# A minibinder against the acyl carrier protein of Nocardioides glacieisoli

The landmark of this site is a serine in an aspartate-serine-leucine motif, where acyl carrier proteins typically attach their phosphopantetheine arm. The target is the acyl carrier protein of Nocardioides glacieisoli, and the binder is a helical minibinder of 83 residues. All structures and binding outcomes here are computational predictions, and none comes from an experiment.

Target sequence: MRPSLTTAGAVPGARLDSALGRDQKSPARKGTSPMDEFLQFVAEIFEVDVSAISPDTRYGEIPEWDSLMHLRLIGEIEERYEVELPLDDASDIQTLRDFYALTQA

Starting binder: MSEEEEEEERLKRYARLIVKMLKKDNPELRDAVRENGKEAFKEAAKVFLELLRNRRLPVGRPEDIEEAIEENPEELIEIVLEN

The serine is target S67. Beside it runs a hydrophobic strip of L68, L71, I74 and L87, bordered by the acidic D66, E78, E84 and D88. The binder meets this surface with helix 1, helix 3 and the loop after helix 3. Each trial makes replacements in the best design so far and is compared with it.

## Helix 3 and positions outside the interface

Trial 1, P27L+F48L, is predicted to impair binding severely. Binder F48 originally rests against target L68 and L71, while P27 lies in a loop with no stable target contact. The variant has no reliable pose, so its contacts cannot be read. A smaller side chain at 48 or a looser loop could be responsible.

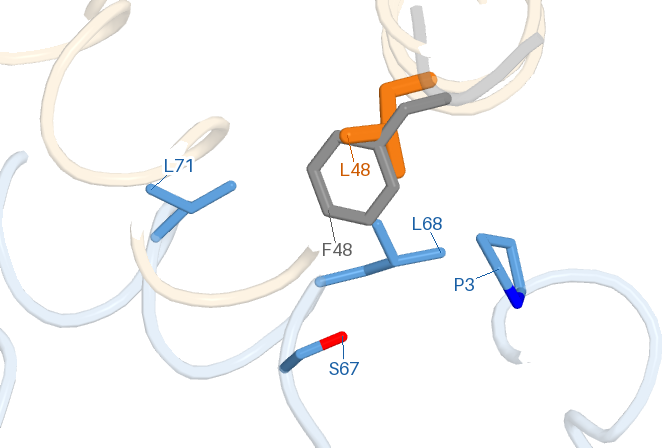
F48L, overlaid on the earlier design's pose near target S67, L68 and L71, with the old side chain gray, the new one orange and target residues blue. Dashes in these pictures mark polar contacts in a single prediction; only those that persist from model to model count as bonds in the text.

In trial 2, P62V, predicted affinity increases. Neither residue at this helix 4 position holds a contact with the target, but the pose shifts. Binder R10 gains salt bridges to target E78 and E84, while binder R13 gives up E78 and its hydrogen bond to the L85 backbone. The effect appears indirect, and the contacts do not show how valine causes it. P62V is carried forward.

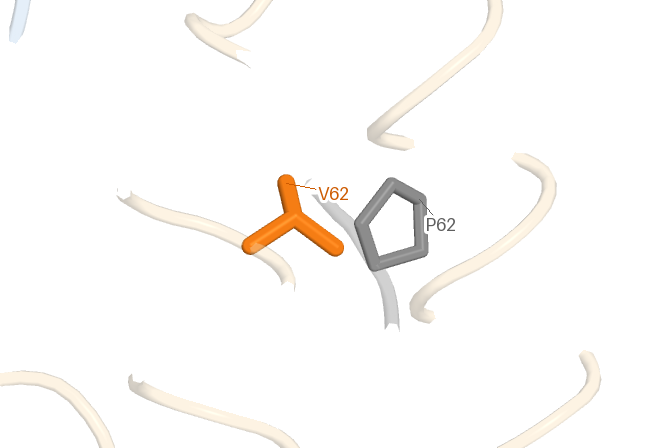
P62V, with no target residue near enough to draw.

## Helix 1, from E84 to L71

Trial 3, R10A+R61Y, is far inferior by the score. Binder R10 pairs with target E78 and E84, lies against L87 and hydrogen bonds to the L85 backbone. Alanine keeps none of this, and position 61 stays off the target in both designs. Losing a positive charge at an acidic patch is the likelier cause, though the two replacements are not separated.

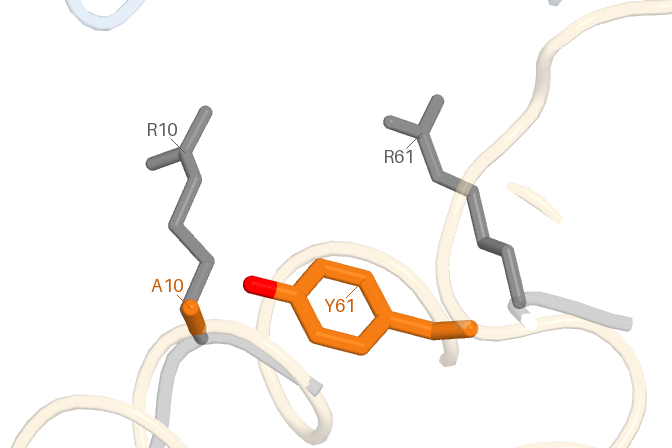
R10A+R61Y, with the old binder overlaid on the new pose and no target residue near enough to draw.

With I18Y, in trial 4, predicted affinity decreases sharply. Binder I18 sits against target L71, which tyrosine only grazes. R10 also loses its salt bridges, and R13 returns to E78. The large ring probably does not fit where a compact aliphatic group does, and so displaces helix 1.

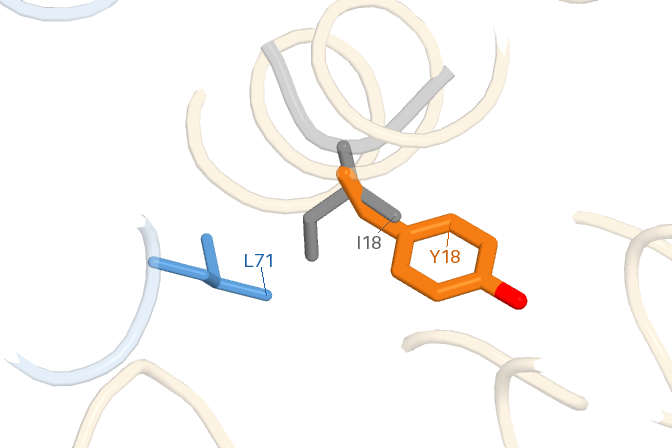
I18Y beside target L71.

Trial 5 makes Y14W, which is predicted to improve binding. Binder Y14 hydrogen bonds to target E78 and leans on L87. Tryptophan drops the hydrogen bond but covers I74 as well as L87. Elsewhere, binder P58 reaches target E76, and R10 loses its bond to the L85 backbone. Broader nonpolar coverage seems worth more here than the polar contacts given up. Y14W is kept.

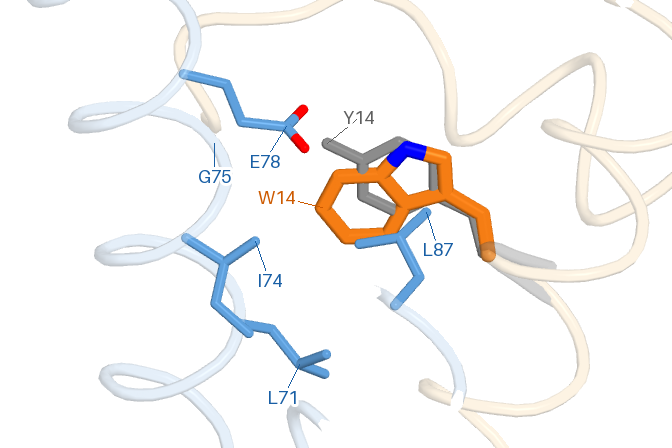
Y14W among target L71, I74, G75, E78 and L87.

## The flanking aspartates, D66 and D88

R55N, in trial 6, leaves predicted affinity essentially unchanged. Binder R55, on helix 3, forms a salt bridge with target D66 and touches L68, and the shorter asparagine holds neither contact. A charge pair at the rim may add little because water competes for both partners. The design retains R55.

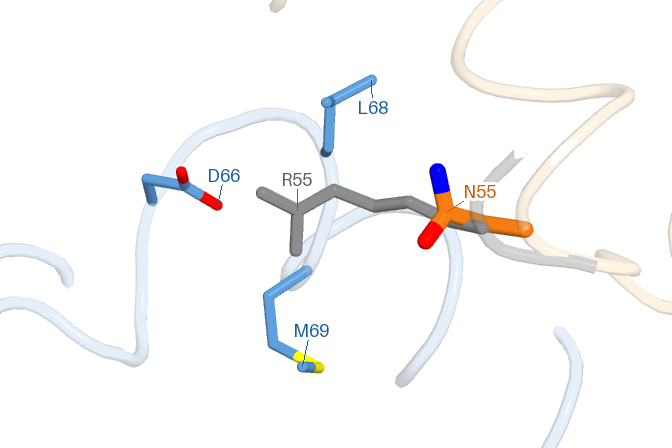
R55N near target D66, L68 and M69.

Trial 7, K20R, is inferior by the score. Binder K20 hydrogen bonds to the backbone of target D88 and lies against S91. Arginine keeps the S91 contact and forms a salt bridge with D88 instead, but R10 loses its bridges to E78 and E84. The new pair may come at the cost of how helix 1 sits.

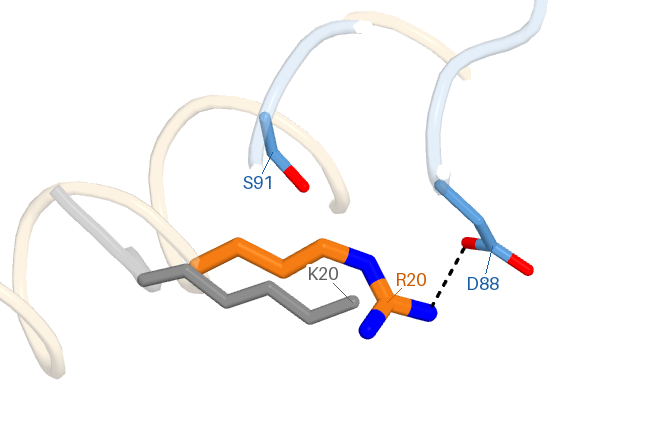
K20R beside target D88 and S91.

## The surface around L71 and its rim

In trial 8, M21S is predicted to impair binding. Binder M21 spreads across target Y59, S67, H70, L71 and S91, whereas serine reaches only L71. R13 again takes over from R10 at the glutamates. Methionine's long, flexible side chain seems to fill a hollow that a small polar group leaves open.

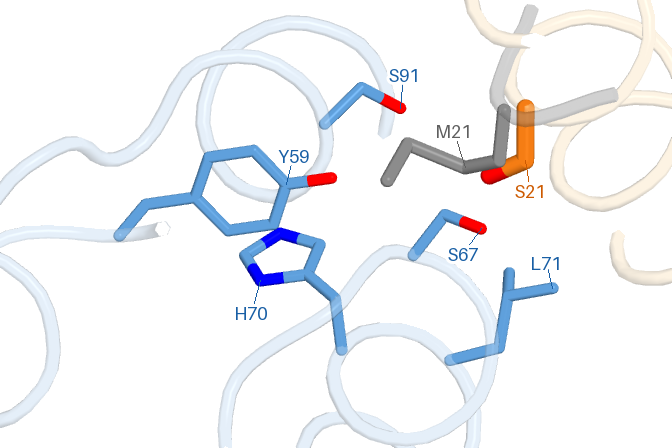
M21S among target Y59, S67, H70, L71 and S91.

Predicted affinity decreases steeply in trial 9, L17F+F48E. Binder L17 normally nestles among target L71, I74, A90 and S91, and F48 covers L68 and L71. No dependable pose emerges for the variant. A ring could crowd the first site and a carboxylate would be costly to bury at the second, but neither is tested alone.

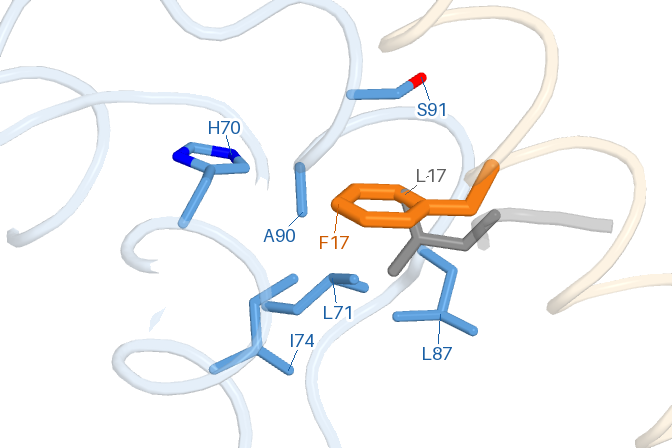
L17F among target H70, L71, I74, L87, A90 and S91.

Trial 10, R10Q+L17I, is also far inferior by the score. Glutamine trades the salt bridges of binder R10 for a hydrogen bond to target E84. Isoleucine touches L71 and L87, but misses I74, A90 and S91. Lost charge and branching closer to the backbone could both contribute.

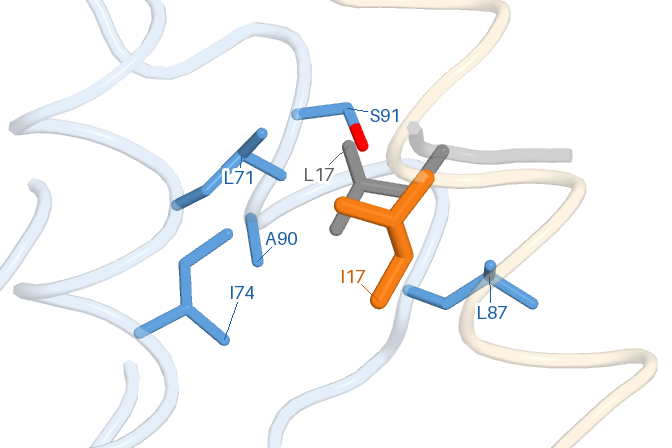
L17I among target L71, I74, L87, A90 and S91.

R10Q+F48R, in trial 11, is predicted to impair binding greatly. This time binder Q10 only brushes target E84. R48 keeps the contact with L68 but loses L71, and brings a charge to a nonpolar surface. R13 moves over to E78 and E84, apparently without making up for the combined loss.

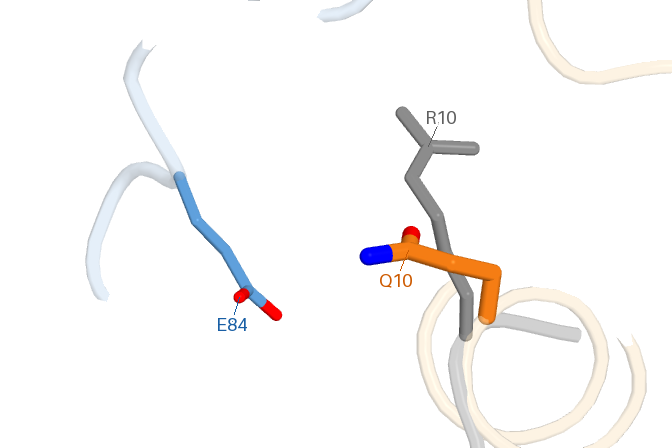
R10Q near target E84, with the old binder overlaid on the new pose.

Trial 12 combines L17E+R55Y, and predicted affinity decreases markedly. Binder E17 scarcely reaches target L71 and L87, leaving leucine's other contacts unmade. Y55 loses the D66 salt bridge but lies along L68, M69 and R72. Since R55N loses that bridge harmlessly, the charge at 17 is the stronger suspect, although a cost from tyrosine cannot be excluded.

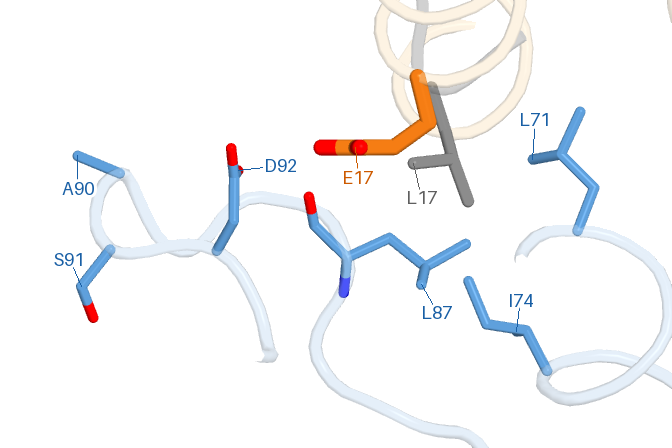
L17E among target L71, I74, L87, A90, S91 and D92.

K20A, in trial 13, is about level by the score. Alanine loses binder K20's hydrogen bond to the target D88 backbone and hardly meets S91. Lysine's own contacts thus seem to add little, which supports the idea that arginine's penalty comes from disturbing other contacts. K20 stays.

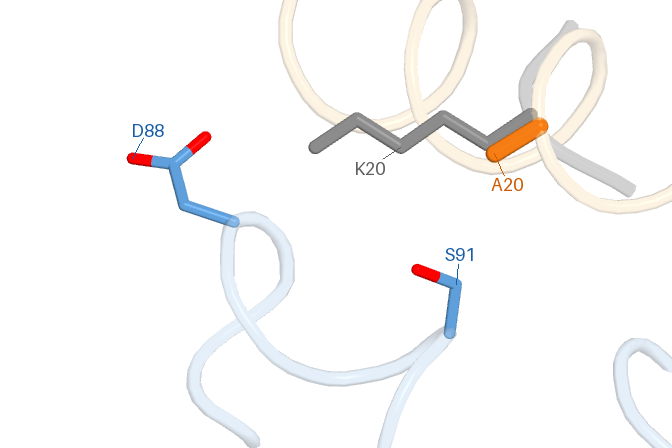
K20A beside target D88 and S91.

Trial 14, L17M alone, is predicted to impair binding. Methionine keeps target L71 and I74 but exchanges A90 and S91 for L87, and binder R10 loses its salt bridges. As both side chains are hydrophobic and similar in size, leucine's shape probably matters.

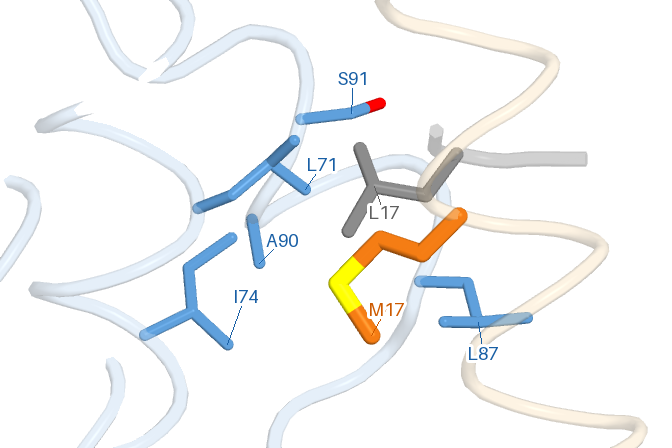
L17M among target L71, I74, L87, A90 and S91.

In trial 15, R13Y+F48N is inferior by the score, by a wide margin. Binder Y13 stays against target L87 and hydrogen bonds to the L85 backbone, but lacks arginine's salt bridge to D88. N48 makes no lasting contact where phenylalanine covers L68 and L71, and R10 loses E84. The result fits a need for nonpolar bulk at 48 without isolating it.

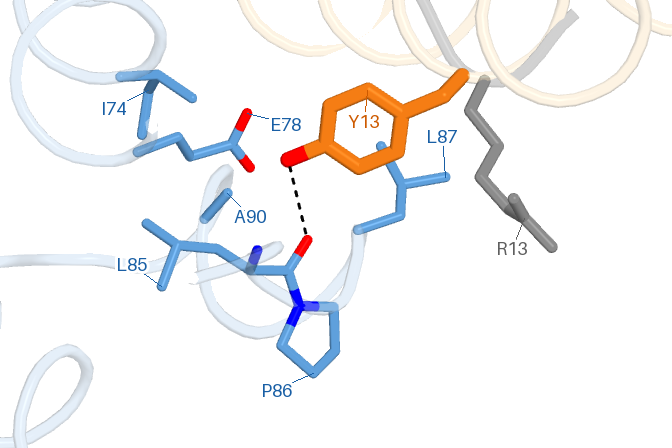
R13Y near target I74, E78, L85, P86, L87 and A90, with the old binder overlaid on the new pose.

## Helices 1 and 2 and the loop after helix 3

Trial 16, I18V+R56G, is predicted to improve binding. Binder V18 preserves the contact with target L71. R56 has no stable contact at this stage, though in the starting design it lies near the like-charged target R72. Glycine lightly touches R72 and E76, and the backbone of binder R55 gains a hydrogen bond to R72. A more flexible, less positive loop may settle closer, but valine could also contribute. Both replacements are carried forward.

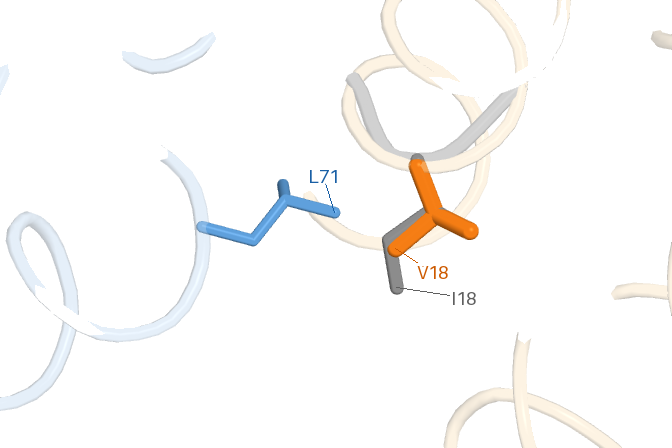
I18V beside target L71.

E35R, in trial 17, makes no appreciable difference to predicted affinity. Binder position 35, on helix 2, has no steady contact with either charge, and the only gain is F48 touching target S67. Positive charge away from the interface seems to offer little, and E35 stays.

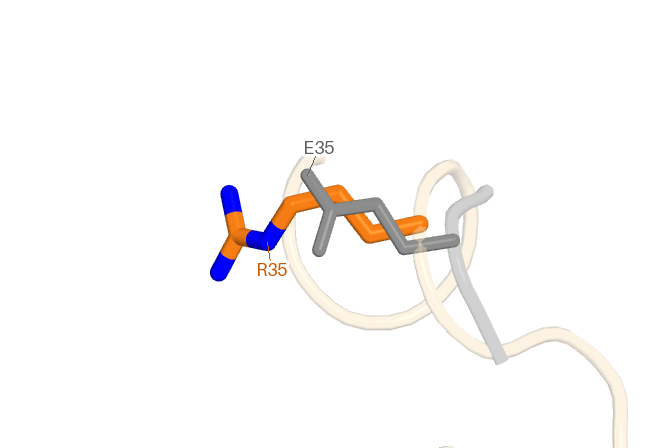
E35R, with no target residue near enough to draw.

Trial 18, D25G+L57M, is superior by the score. Binder D25 hydrogen bonds to target S67, which glycine only skims. In the loop, L57 lies against target R72, whereas M57 reaches L71. Extra cover on the hydrophobic strip is a plausible reason, as is removing a carboxylate near an acidic surface, and the trial cannot distinguish them. Both replacements are kept.

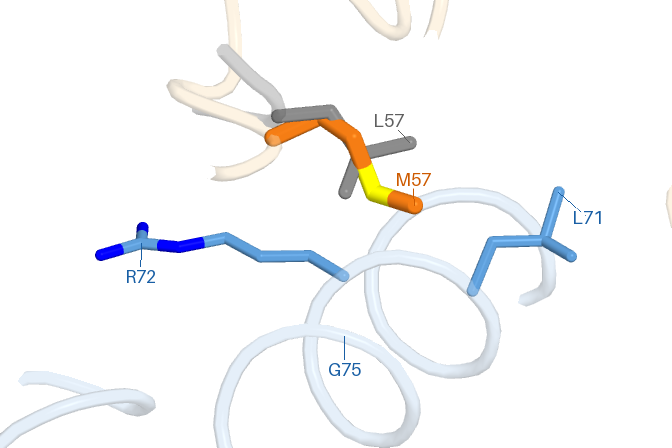
L57M near target L71, R72 and G75.

## The complete interface

The best design overall carries Y14W+I18V+D25G+R56G+L57M+P62V. It is far superior to the start by the score, and its interface is predicted with confidence.

Final binder: MSEEEEEEERLKRWARLVVKMLKKGNPELRDAVRENGKEAFKEAAKVFLELLRNRGMPVGRVEDIEEAIEENPEELIEIVLEN

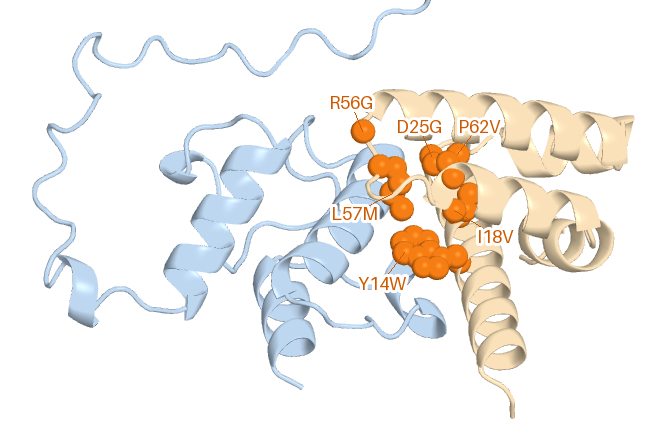
The final complex, with the target pale blue, the binder pale orange and side chains that differ from the start as orange spheres.

## What this target wants

The predictions favor a closely fitted nonpolar surface around target L71, supplied by binder L17, V18, M21, F48, L52 and M57, with L51 helping to cover L68. They prefer leucine at 17, a compact aliphatic residue at 18, the reach of methionine at 21, and tryptophan at 14 against target I74 and L87. Every variant lacking F48 fares much worse, although each also carries another replacement.

At the acidic edge, the predictions favor binder R10 paired with target E78 and E84, and the best design also keeps R13 at D88. The R10 bridges disappear in many inferior variants, even when R10 itself is unchanged. The side chains of K20 and R55 appear dispensable, and glycine at 25 and 56 and valine at 62 all belong to improved designs.

The predictions argue against charged or small polar groups on the hydrophobic strip, tyrosine at 18, and new rim salt bridges that come with a loss of existing contacts along helix 1.